Designing a nanobody against a DUF3168 domain protein

The surface this nanobody covers is mostly beta strand, with nonpolar side chains set among polar ones and short loops at the margins. It belongs to our target, a DUF3168 domain-containing protein from Heliobacteriaceae. The structures and effects on binding you will see are a prediction model's presumably reasonable guesses, and none has been measured.

The target sequence: MSITELIAVLKQTAPFTYFANTFPPLAGDCAAVQLTGGGEASLKANISRPALQILIRASDPAVAEKKATDLHQALHGKRNFDVGTTHVIFCAAAQSGPLFLGLDENNRSVYSLNFTLITEEA

The starting nanobody: EVQLVESGGGLVQPGGSLRLSCTASGMISSIFTMGWYRQAPGNQRELAATIAKSGRTYYADSVKGRFTISRDKNTVYLQMNSLKPEDTAVYYCHLNLFSRGYGLPLYWGQGTQVTVSS

The predicted pose of the binder on its target:
Amino acid sequence: MSITELIAVLKQTAPFTYFANTFPPLAGDCAAVQLTGGGEASLKANISRPALQILIRASDPAVAEKKATDLHQALHGKRNFDVGTTHVIFCAAAQSGPLFLGLDENNRSVYSLNFTLITEEA
Amino acid sequence: EVQLVESGGGLVQPGGSLRLSCTASGMISSIFTMGWYRQAPGNQRELAATIAKSGRTYYADSVKGRFTISRDKNTVYLQMNSLKPEDTAVYYCHLNLFSRGYGLPLYWGQGTQVTVSS
């Protein structure tokens, strides 16, 4: 699956401004989405365990916390959905809730959401 | 593939000082933040201090003015001054990366105990 296809799913799950890999310099309230290969590769054919991180940034601390909480609740335990041609069997959060990372240079609150996906290619 | 090694904890009297260090080794991509979280028995893990790629720092209100976070390359330090009994906790090093296709975006150290007791 591509990060662009994943962002499309995230936009349908929770409306927000999503960017791939990094925060643009001039963007306001937004999310940065990172998709990696995760830990050790599976030897089982067509099964992968990519890691998903979503960094949520907003100037209002309540907005940042609520968006992070809503996304956590919508994604944790989500199963049997598609991202492009990739089938996601299961999505599990790495923590019990969003992880607060502090403030950025413009005093915006930043939260980290981390998930492990179990995926299968068609 | 990335390992975090913490050091510098121990037992200290109230008013004392400790300096924690954490070195990240392995294949390290673009760092977003490094920092220290702490967990006292029976409590949730909480942020103590973070430092961004730019060098900007953030401190929890409970440690402002007493703790100083700094970074030299892949090593993060926490200078803890004027220590109080309520600072007693396991301190965990934290590394958050923009990992572009390799490894995990988030790493934790194994923790180092800080005990402030008279």
């Amino acid at each position: 699956m591509s990060i662009t296809e994943l962002i499309a799913v995230l936009k349908q799950t929770a409306p927000f401004t999503y960017f791939a890999n990094t925060f643009p310099p001039l963007a306001g309230d937004c999310a940065a989405v990172q998709l990696t290969g995760g830990g050790e590769a599976s030897l089982k054919a067509n099964i992968s365990r990519p890691a998903l991180q979503i960094l949520i940034r907003a100037s209002d601390p309540a907005v940042a916390e609520k968006k992070a909480t809503d996304l956590h609740q919508a994604l944790h335990g989500k199963r049997n959905f598609d991202v492009g041609t990739t089938h996601v069997i299961f999505c599990a959060a790495a923590q019990s809730g969003p992880l607060f990372l502090g403030l950025d240079e413009n005093n915006r609150s930043v939260y980290s959401l981390n998930f492990t996906l179990i995926t299968e290619e068609a | 593939e990335v390992q975090l090694v913490e050091s510098g904890g121990g037992l200290v009297q109230p008013g004392g000082s400790l300096r924690l260090s954490c070195t990240a080794s392995g294949m390290i991509s673009s760092i977003f933040t490094m920092g220290w979280y702490r967990q006292a028995p029976g409590n949730q893990r909480e942020l103590a201090a973070t430092i961004a790629k730019s060098g900007r720092t953030y401190y929890a209100d409970s440690v402002k003015g007493r703790f100083t976070i700094s970074r030299d390359k892949n090593t993060v330090y926490l200078q803890m001054n004027s220590l109080k009994p309520e600072d007693t906790a396991v301190y965990y090093c934290h590394l958050n990366l923009f990992s572009r296709g390799y490894g995990l975006p988030l790493y934790w150290g194994q923790g180092t105990q800080v005990t402030v007791s008279s």

We number each chain sequentially, without an antibody numbering scheme. At the start, the binder's framework and CDR2 lie along the target stretch from Leu99 to Asn107, and Phe32 in CDR1 covers a nonpolar patch. CDR3 reaches across to target Gln34, Gln53 and Asn114. Every replacement is in the binder, and each candidate is built from the running best and compared with it.

1. We begin with Asn96→Arg, Arg100→Tyr, Gly103→Pro and Leu106→Asp, and predicted affinity is far lower. Asn96 and the Gly103 backbone normally hydrogen-bond to target Gln53 and Thr36, while Leu106 rests against target Asn114. The model cannot place this candidate reliably, so we cannot single out a cause.

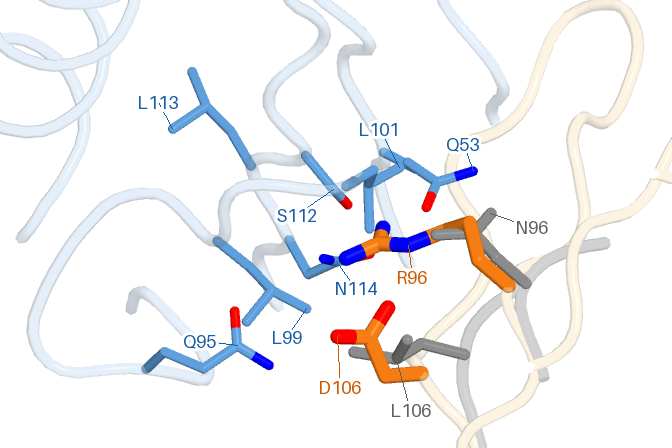
Asn96→Arg and Leu106→Asp on the earlier pose near target Gln53 and Asn114, with old side chains gray, new ones orange and target residues blue. These views use one predicted model apiece and draw its polar contacts as dashes; the description keeps to bonds found in a majority of the models.

2. Ser99→Gly is predicted to bind better and becomes the running best. The backbone hydrogen bond to target Gln34 survives, and the gains appear elsewhere: Phe98 reaches target Ala32 and Val33, and Leu106 reaches target Leu99. Glycine has no side chain and allows unusual backbone angles, which may let the neighboring ring settle more deeply.

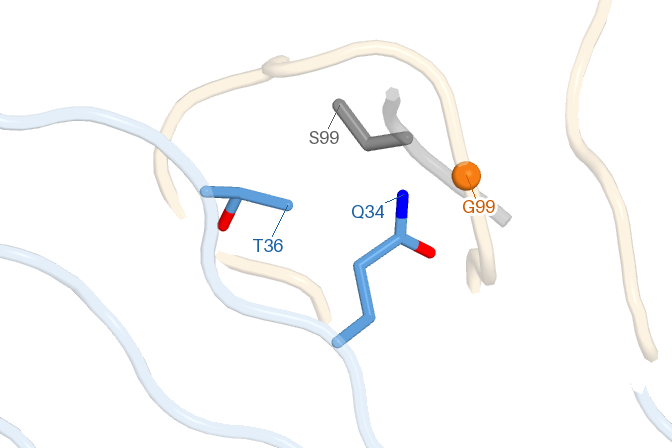
Ser99→Gly beside target Gln34 and Thr36.

3. Pro105→Leu is predicted to destabilize the complex greatly. Proline lies against target Gln53, whereas leucine finds no lasting partner and the binder shifts. Residues 103 and 104 make new contacts, but Phe32 leaves target Phe23 and Leu55, and Leu47 leaves target Leu101. Proline's rigid ring probably helps hold the loop in register.

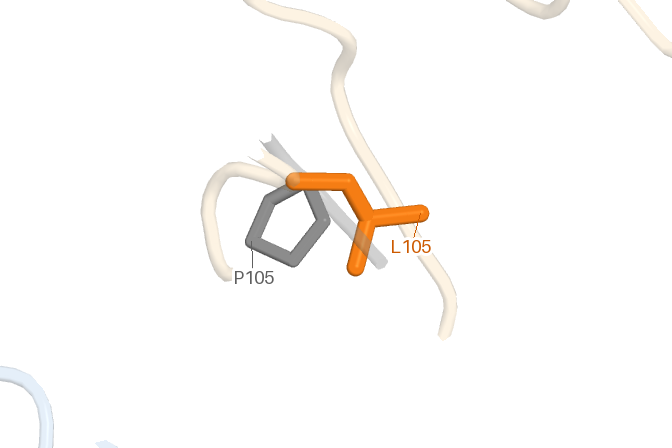
Pro105→Leu, with the old binder laid onto the new pose and no target residue near enough to draw.

4. With Phe32→Val, Thr50→Leu, Gly103→Val and Leu106→Ile, the nanobody is predicted to bind much worse. No dependable arrangement emerges. Valine would cover less of the patch around target Leu55, and leucine cannot reproduce the Thr50 hydroxyl's bond to the backbone of target Leu101, though neither effect is isolated.

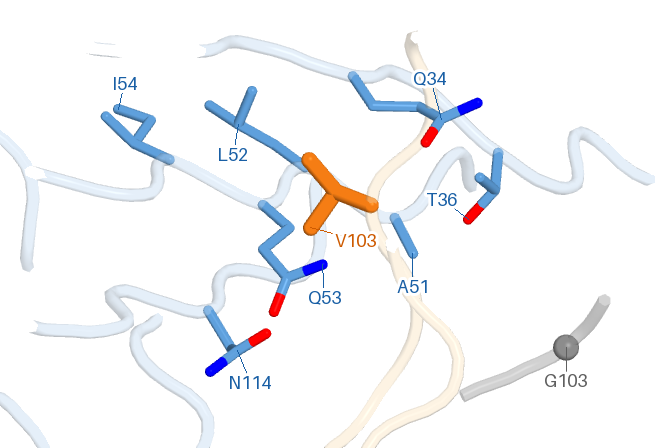
Gly103→Val on the earlier pose, with target Gln34, Thr36 and Gln53 among the residues drawn.

5. Tyr58→Phe leaves predicted affinity essentially unchanged, and we keep tyrosine. Either ring sits against target Phe100, Gly102 and Leu103. The aromatic face seems to do the work, with little help from the hydroxyl.

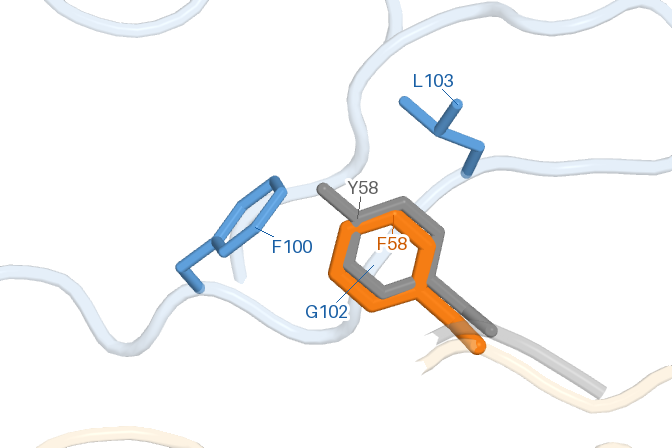
Tyr58→Phe against target Phe100, Gly102 and Leu103.

6. Leu106→Asn is predicted to stabilize the complex, and we carry it forward. A nonpolar contact with target Leu99 gives way to a hydrogen bond with target Asn114. Amides can both donate and accept hydrogen bonds, so this pairing plausibly suits the spot.

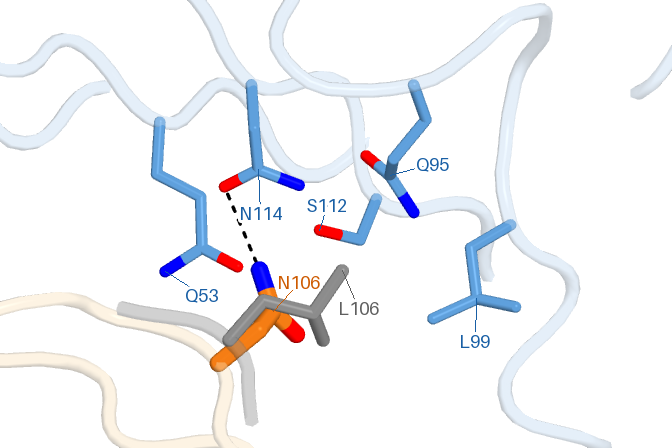
Leu106→Asn near target Leu99, Ser112 and Asn114.

7. Next come Arg100→Gln, Gly101→Ser, Tyr102→Phe and Asn106→Phe. Predicted affinity is higher, and the whole set enters the running best. Gln100 bonds through its backbone to target Gln34, where arginine had no stable contact. Ser101 grazes the target and Phe102 stays clear. Phe106 trades asparagine's hydrogen bond for contact with target Ala94 and Asn114, while Pro105 adds contact with target Ala51 and a backbone bond to target Gln53. These gains apparently outweigh losses at Phe32 and Leu97, but no single replacement can take the credit.

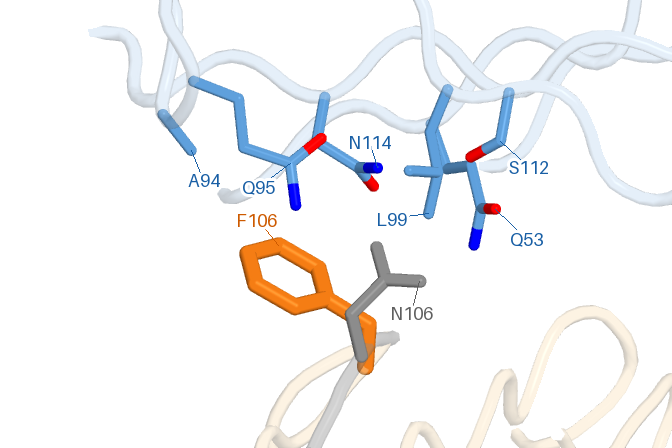
Asn106→Phe near target Ala94, Gln95 and Asn114.

8. Phe32→Tyr, Thr50→Glu, Ser54→Asp and Gly103→Asp together are predicted to bind far worse. The binder's position becomes uncertain. Added negative charge near target Asp104 and Glu105 could be repulsive, and a hydroxyl may be unwelcome where Phe32 meets target Leu55 and Leu101.

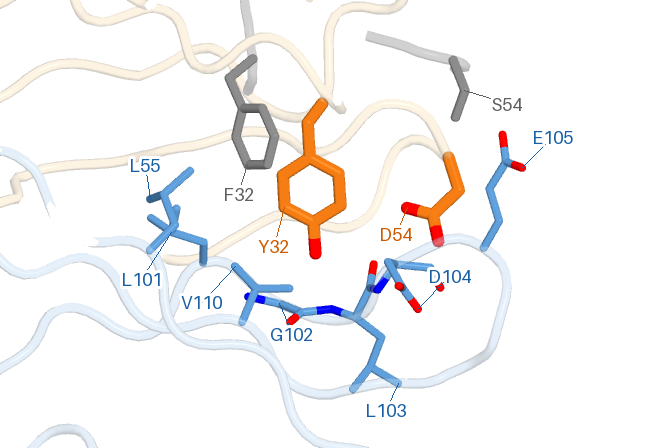
Phe32→Tyr and Ser54→Asp near target Leu55, Leu101, Asp104 and Glu105.

9. For Phe32→Leu, Arg56→Lys, Gly99→Ser and Gln100→Arg, predicted affinity is sharply lower. Lysine keeps arginine's hydrogen bond to target Asn107 but loses the one to the backbone of target Asp104. Leu32 falls short of target Leu101, Arg100 lacks the bond to target Gln34, and Phe98 withdraws from target Ala32, Val33 and Gln34. Any of these losses could contribute.

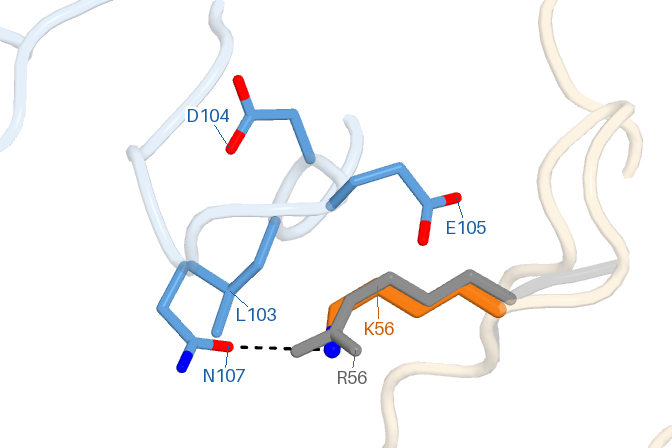
Arg56→Lys beside target Asp104, Glu105 and Asn107.

10. Ser101→Arg is predicted to bind worse. Serine only brushes target Gln34 and Thr36, and arginine makes no persistent contact. Phe98 loses target Gln53, although Phe32 and Asn96 gain partners. With such mixed changes, the contacts do not clearly explain the decline.

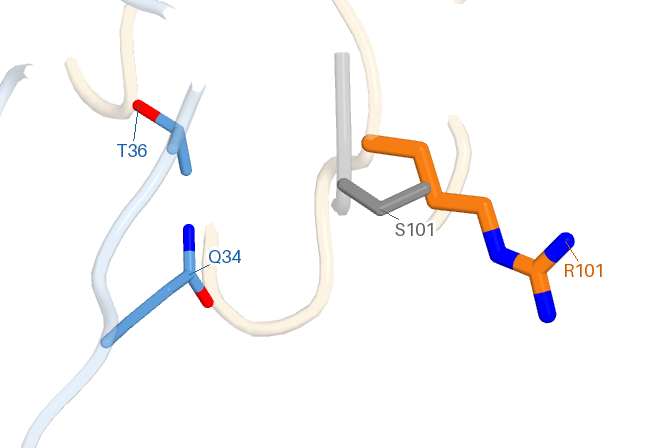
Ser101→Arg near target Gln34 and Thr36.

11. The combination of Thr33→Ser, Tyr58→Phe, His94→Gly and Phe98→Asp is predicted to destabilize the complex severely. The model finds no convincing fit. Phe58 was tolerated alone, so suspicion falls more on removing the His94 side chain from target Leu99, or putting a charge where Phe98 meets target Ala32, Val33 and Leu55.

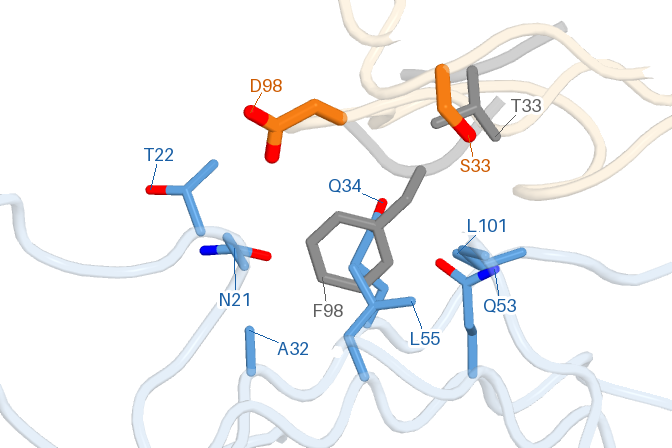
Phe98→Asp and Thr33→Ser near target Ala32, Leu55 and Leu101.

12. Phe98→Ser gives a much lower predicted affinity. The ring spans target Asn21, Ala32, Val33, Gln34, Gln53 and Leu55, while serine merely skims Gln34. Pro105 also loses its contact with target Ala51 and its bond to target Gln53. This lone replacement suggests that the ring both fills a hollow and steadies the loop.

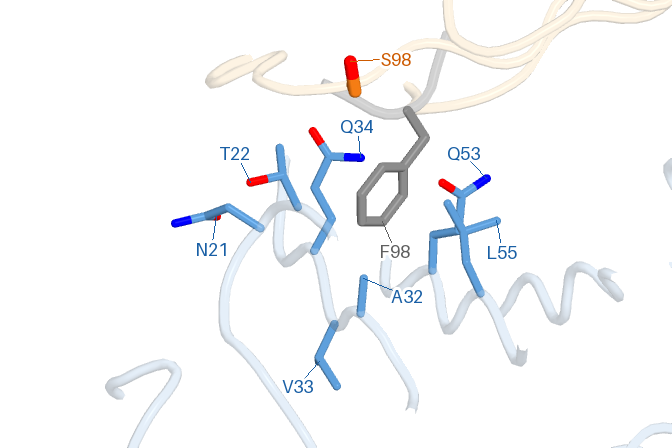
Phe98→Ser among target Asn21, Ala32, Val33, Gln34, Gln53 and Leu55.

13. Now Gly99→Ser, which is predicted to bind far worse. The backbone still bonds to target Gln34, yet Phe98 pulls away from target Ala32, Val33 and Gln34. This mirrors candidate 2 and supports the idea that glycine helps by positioning its neighbor.

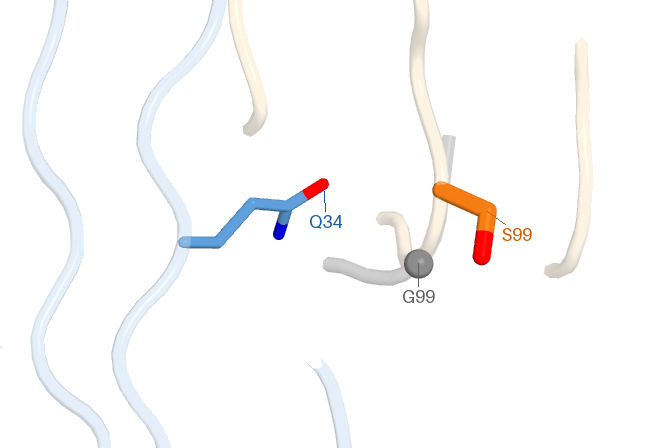
Gly99→Ser beside target Gln34.

14. Predicted affinity is far lower with Phe32→Asp, Ser54→Lys, Tyr58→Leu and Phe98→Trp. We get no trustworthy geometry. Aspartate would bring charge against target Leu55 and Leu101, leucine lacks the flat face of Tyr58, and tryptophan might crowd the hollow, but their effects cannot be separated.

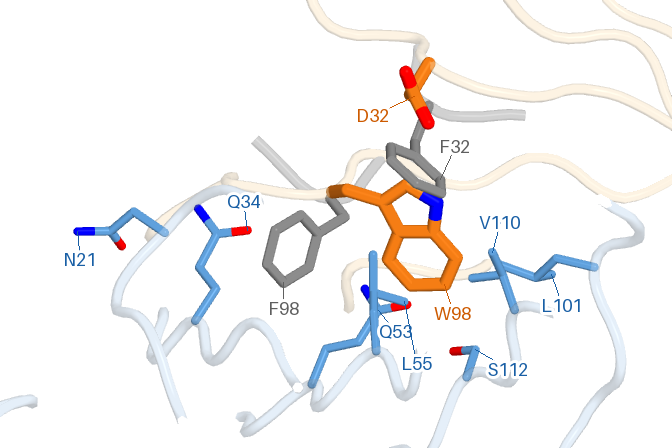
Phe98→Trp and Phe32→Asp on the earlier pose near target Gln53, Leu55 and Leu101.

15. Gly99→Leu is predicted to destabilize the complex strongly. Leucine keeps the backbone bond to target Gln34 and even adds contact with target Asn21, but Phe98 again loses target Ala32, Val33 and Gln34. A small polar side chain and a larger nonpolar one thus do similar harm, suggesting that the loop prefers none here.

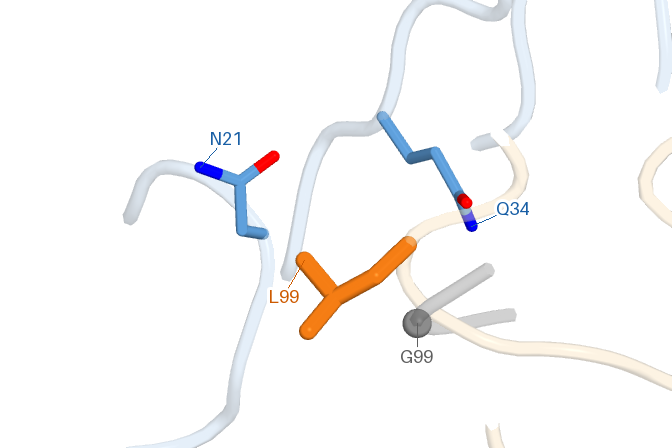
Gly99→Leu near target Asn21 and Gln34.

16. With Phe106→Tyr, the nanobody is predicted to bind about equally well, and phenylalanine stays. Both rings lean on target Ala94 and Asn114. There appears to be room for a hydroxyl, but no reward for it.

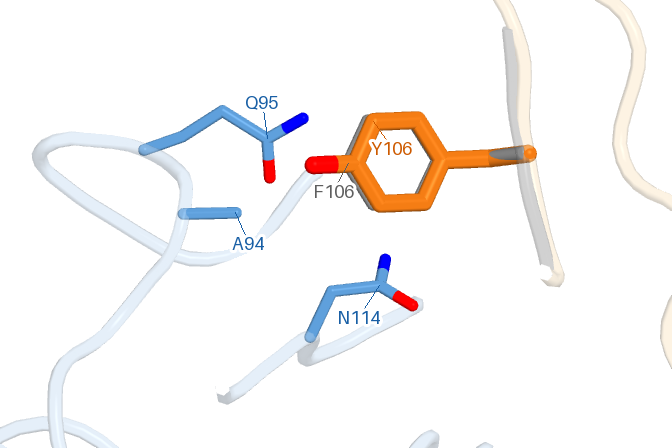
Phe106→Tyr beside target Ala94, Gln95 and Asn114.

17. Arg56→Lys, Tyr58→Pro, Gly99→Val and Phe106→Gln are together predicted to bind much worse. The placement is too uncertain to read new contacts. Valine ends the glycine's freedom at 99, while proline removes the ring covering target Phe100 and may distort the binder's strand. Either could matter.

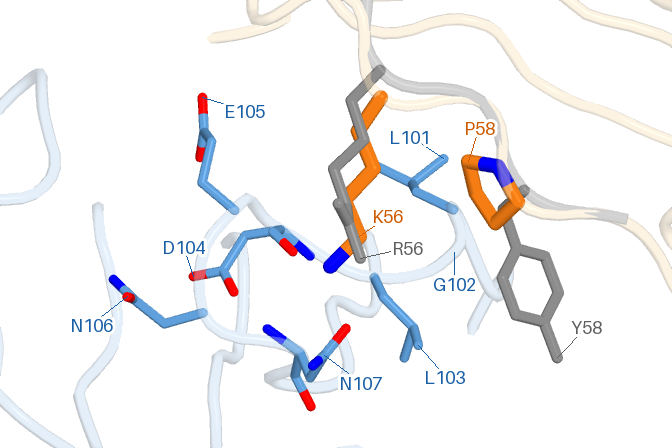
Arg56→Lys and Tyr58→Pro on the earlier pose, along target Leu101 to Asn107.

18. With Ser54→Leu, Asn96→Gln, Phe98→Tyr and Gly103→Ala, predicted affinity is far lower. Gln96 abandons target Gln53 for target Leu101 and Ser112. Tyr98 touches only target Thr22 and Leu55, and Gln100 loses its bond to target Gln34. Leu54 and Ala103 offer little contact. The hollow may not accept a hydroxyl, though the other replacements cloud that inference.

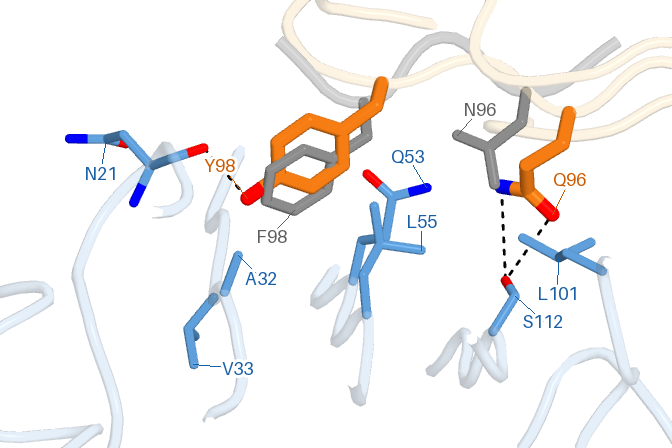
Phe98→Tyr and Asn96→Gln near target Gln53, Leu55, Leu101 and Ser112.

19. Tyr58→Arg, Ser101→Glu, Gly103→Tyr and Phe106→Tyr are predicted to destabilize the complex greatly. The model settles on no credible complex. Tyr106 made no real difference alone, so likelier causes include the lost ring over target Phe100, or added charge and bulk where the loop passes target Thr36.

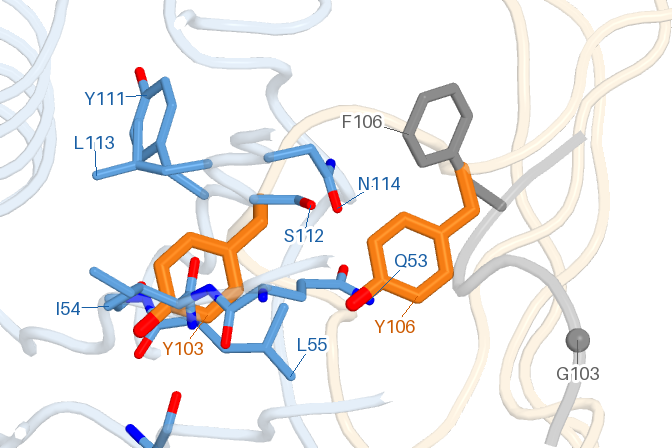
Phe106→Tyr and Gly103→Tyr on the earlier pose near target Gln53, Leu55 and Asn114.

The best design overall is candidate 7, which has a confidently modelled interface and is predicted to bind far better than the start. Its net replacements all lie in CDR3: Ser99→Gly, Arg100→Gln, Gly101→Ser, Tyr102→Phe and Leu106→Phe.

The final sequence: EVQLVESGGGLVQPGGSLRLSCTASGMISSIFTMGWYRQAPGNQRELAATIAKSGRTYYADSVKGRFTISRDKNTVYLQMNSLKPEDTAVYYCHLNLFGQSFGLPFYWGQGTQVTVSS

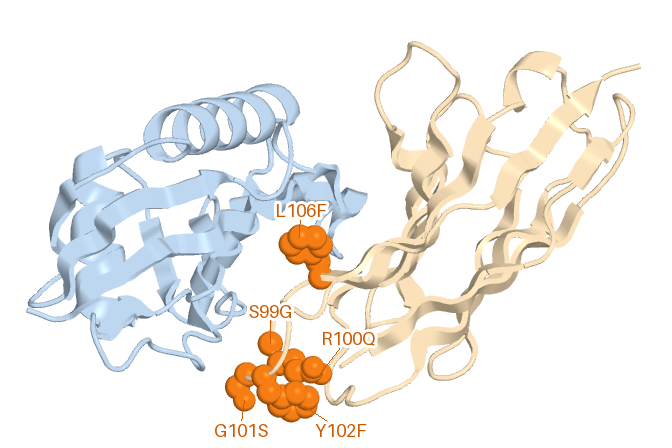
The final complex, with the target pale blue, the binder pale orange and side chains that differ from the start as orange spheres.

So what does this target want? The predictions favor phenylalanine at binder position 98, seated among target Ala32, Val33 and Leu55, with glycine beside it at 99. They favor proline at 105 and a loop backbone that hydrogen-bonds to target Gln34 and Gln53. At 101, serine fares better than arginine. Phenylalanine and tyrosine serve equally at 58 and 106, and asparagine also improves on leucine at 106.

The rest of the modelled interface relies on binder Tyr37, Leu47, His94 and Trp108 covering target Leu99 to Leu101, and on Phe32 meeting target Leu55 and Leu101. Binder Thr50, Arg56 and Asn96 supply hydrogen bonds. None of these is replaced alone, so keeping them is a cautious choice. The predictions argue most clearly against shrinking residue 98, adding a side chain at 99 or giving up the proline at 105, even when new contacts appear in exchange.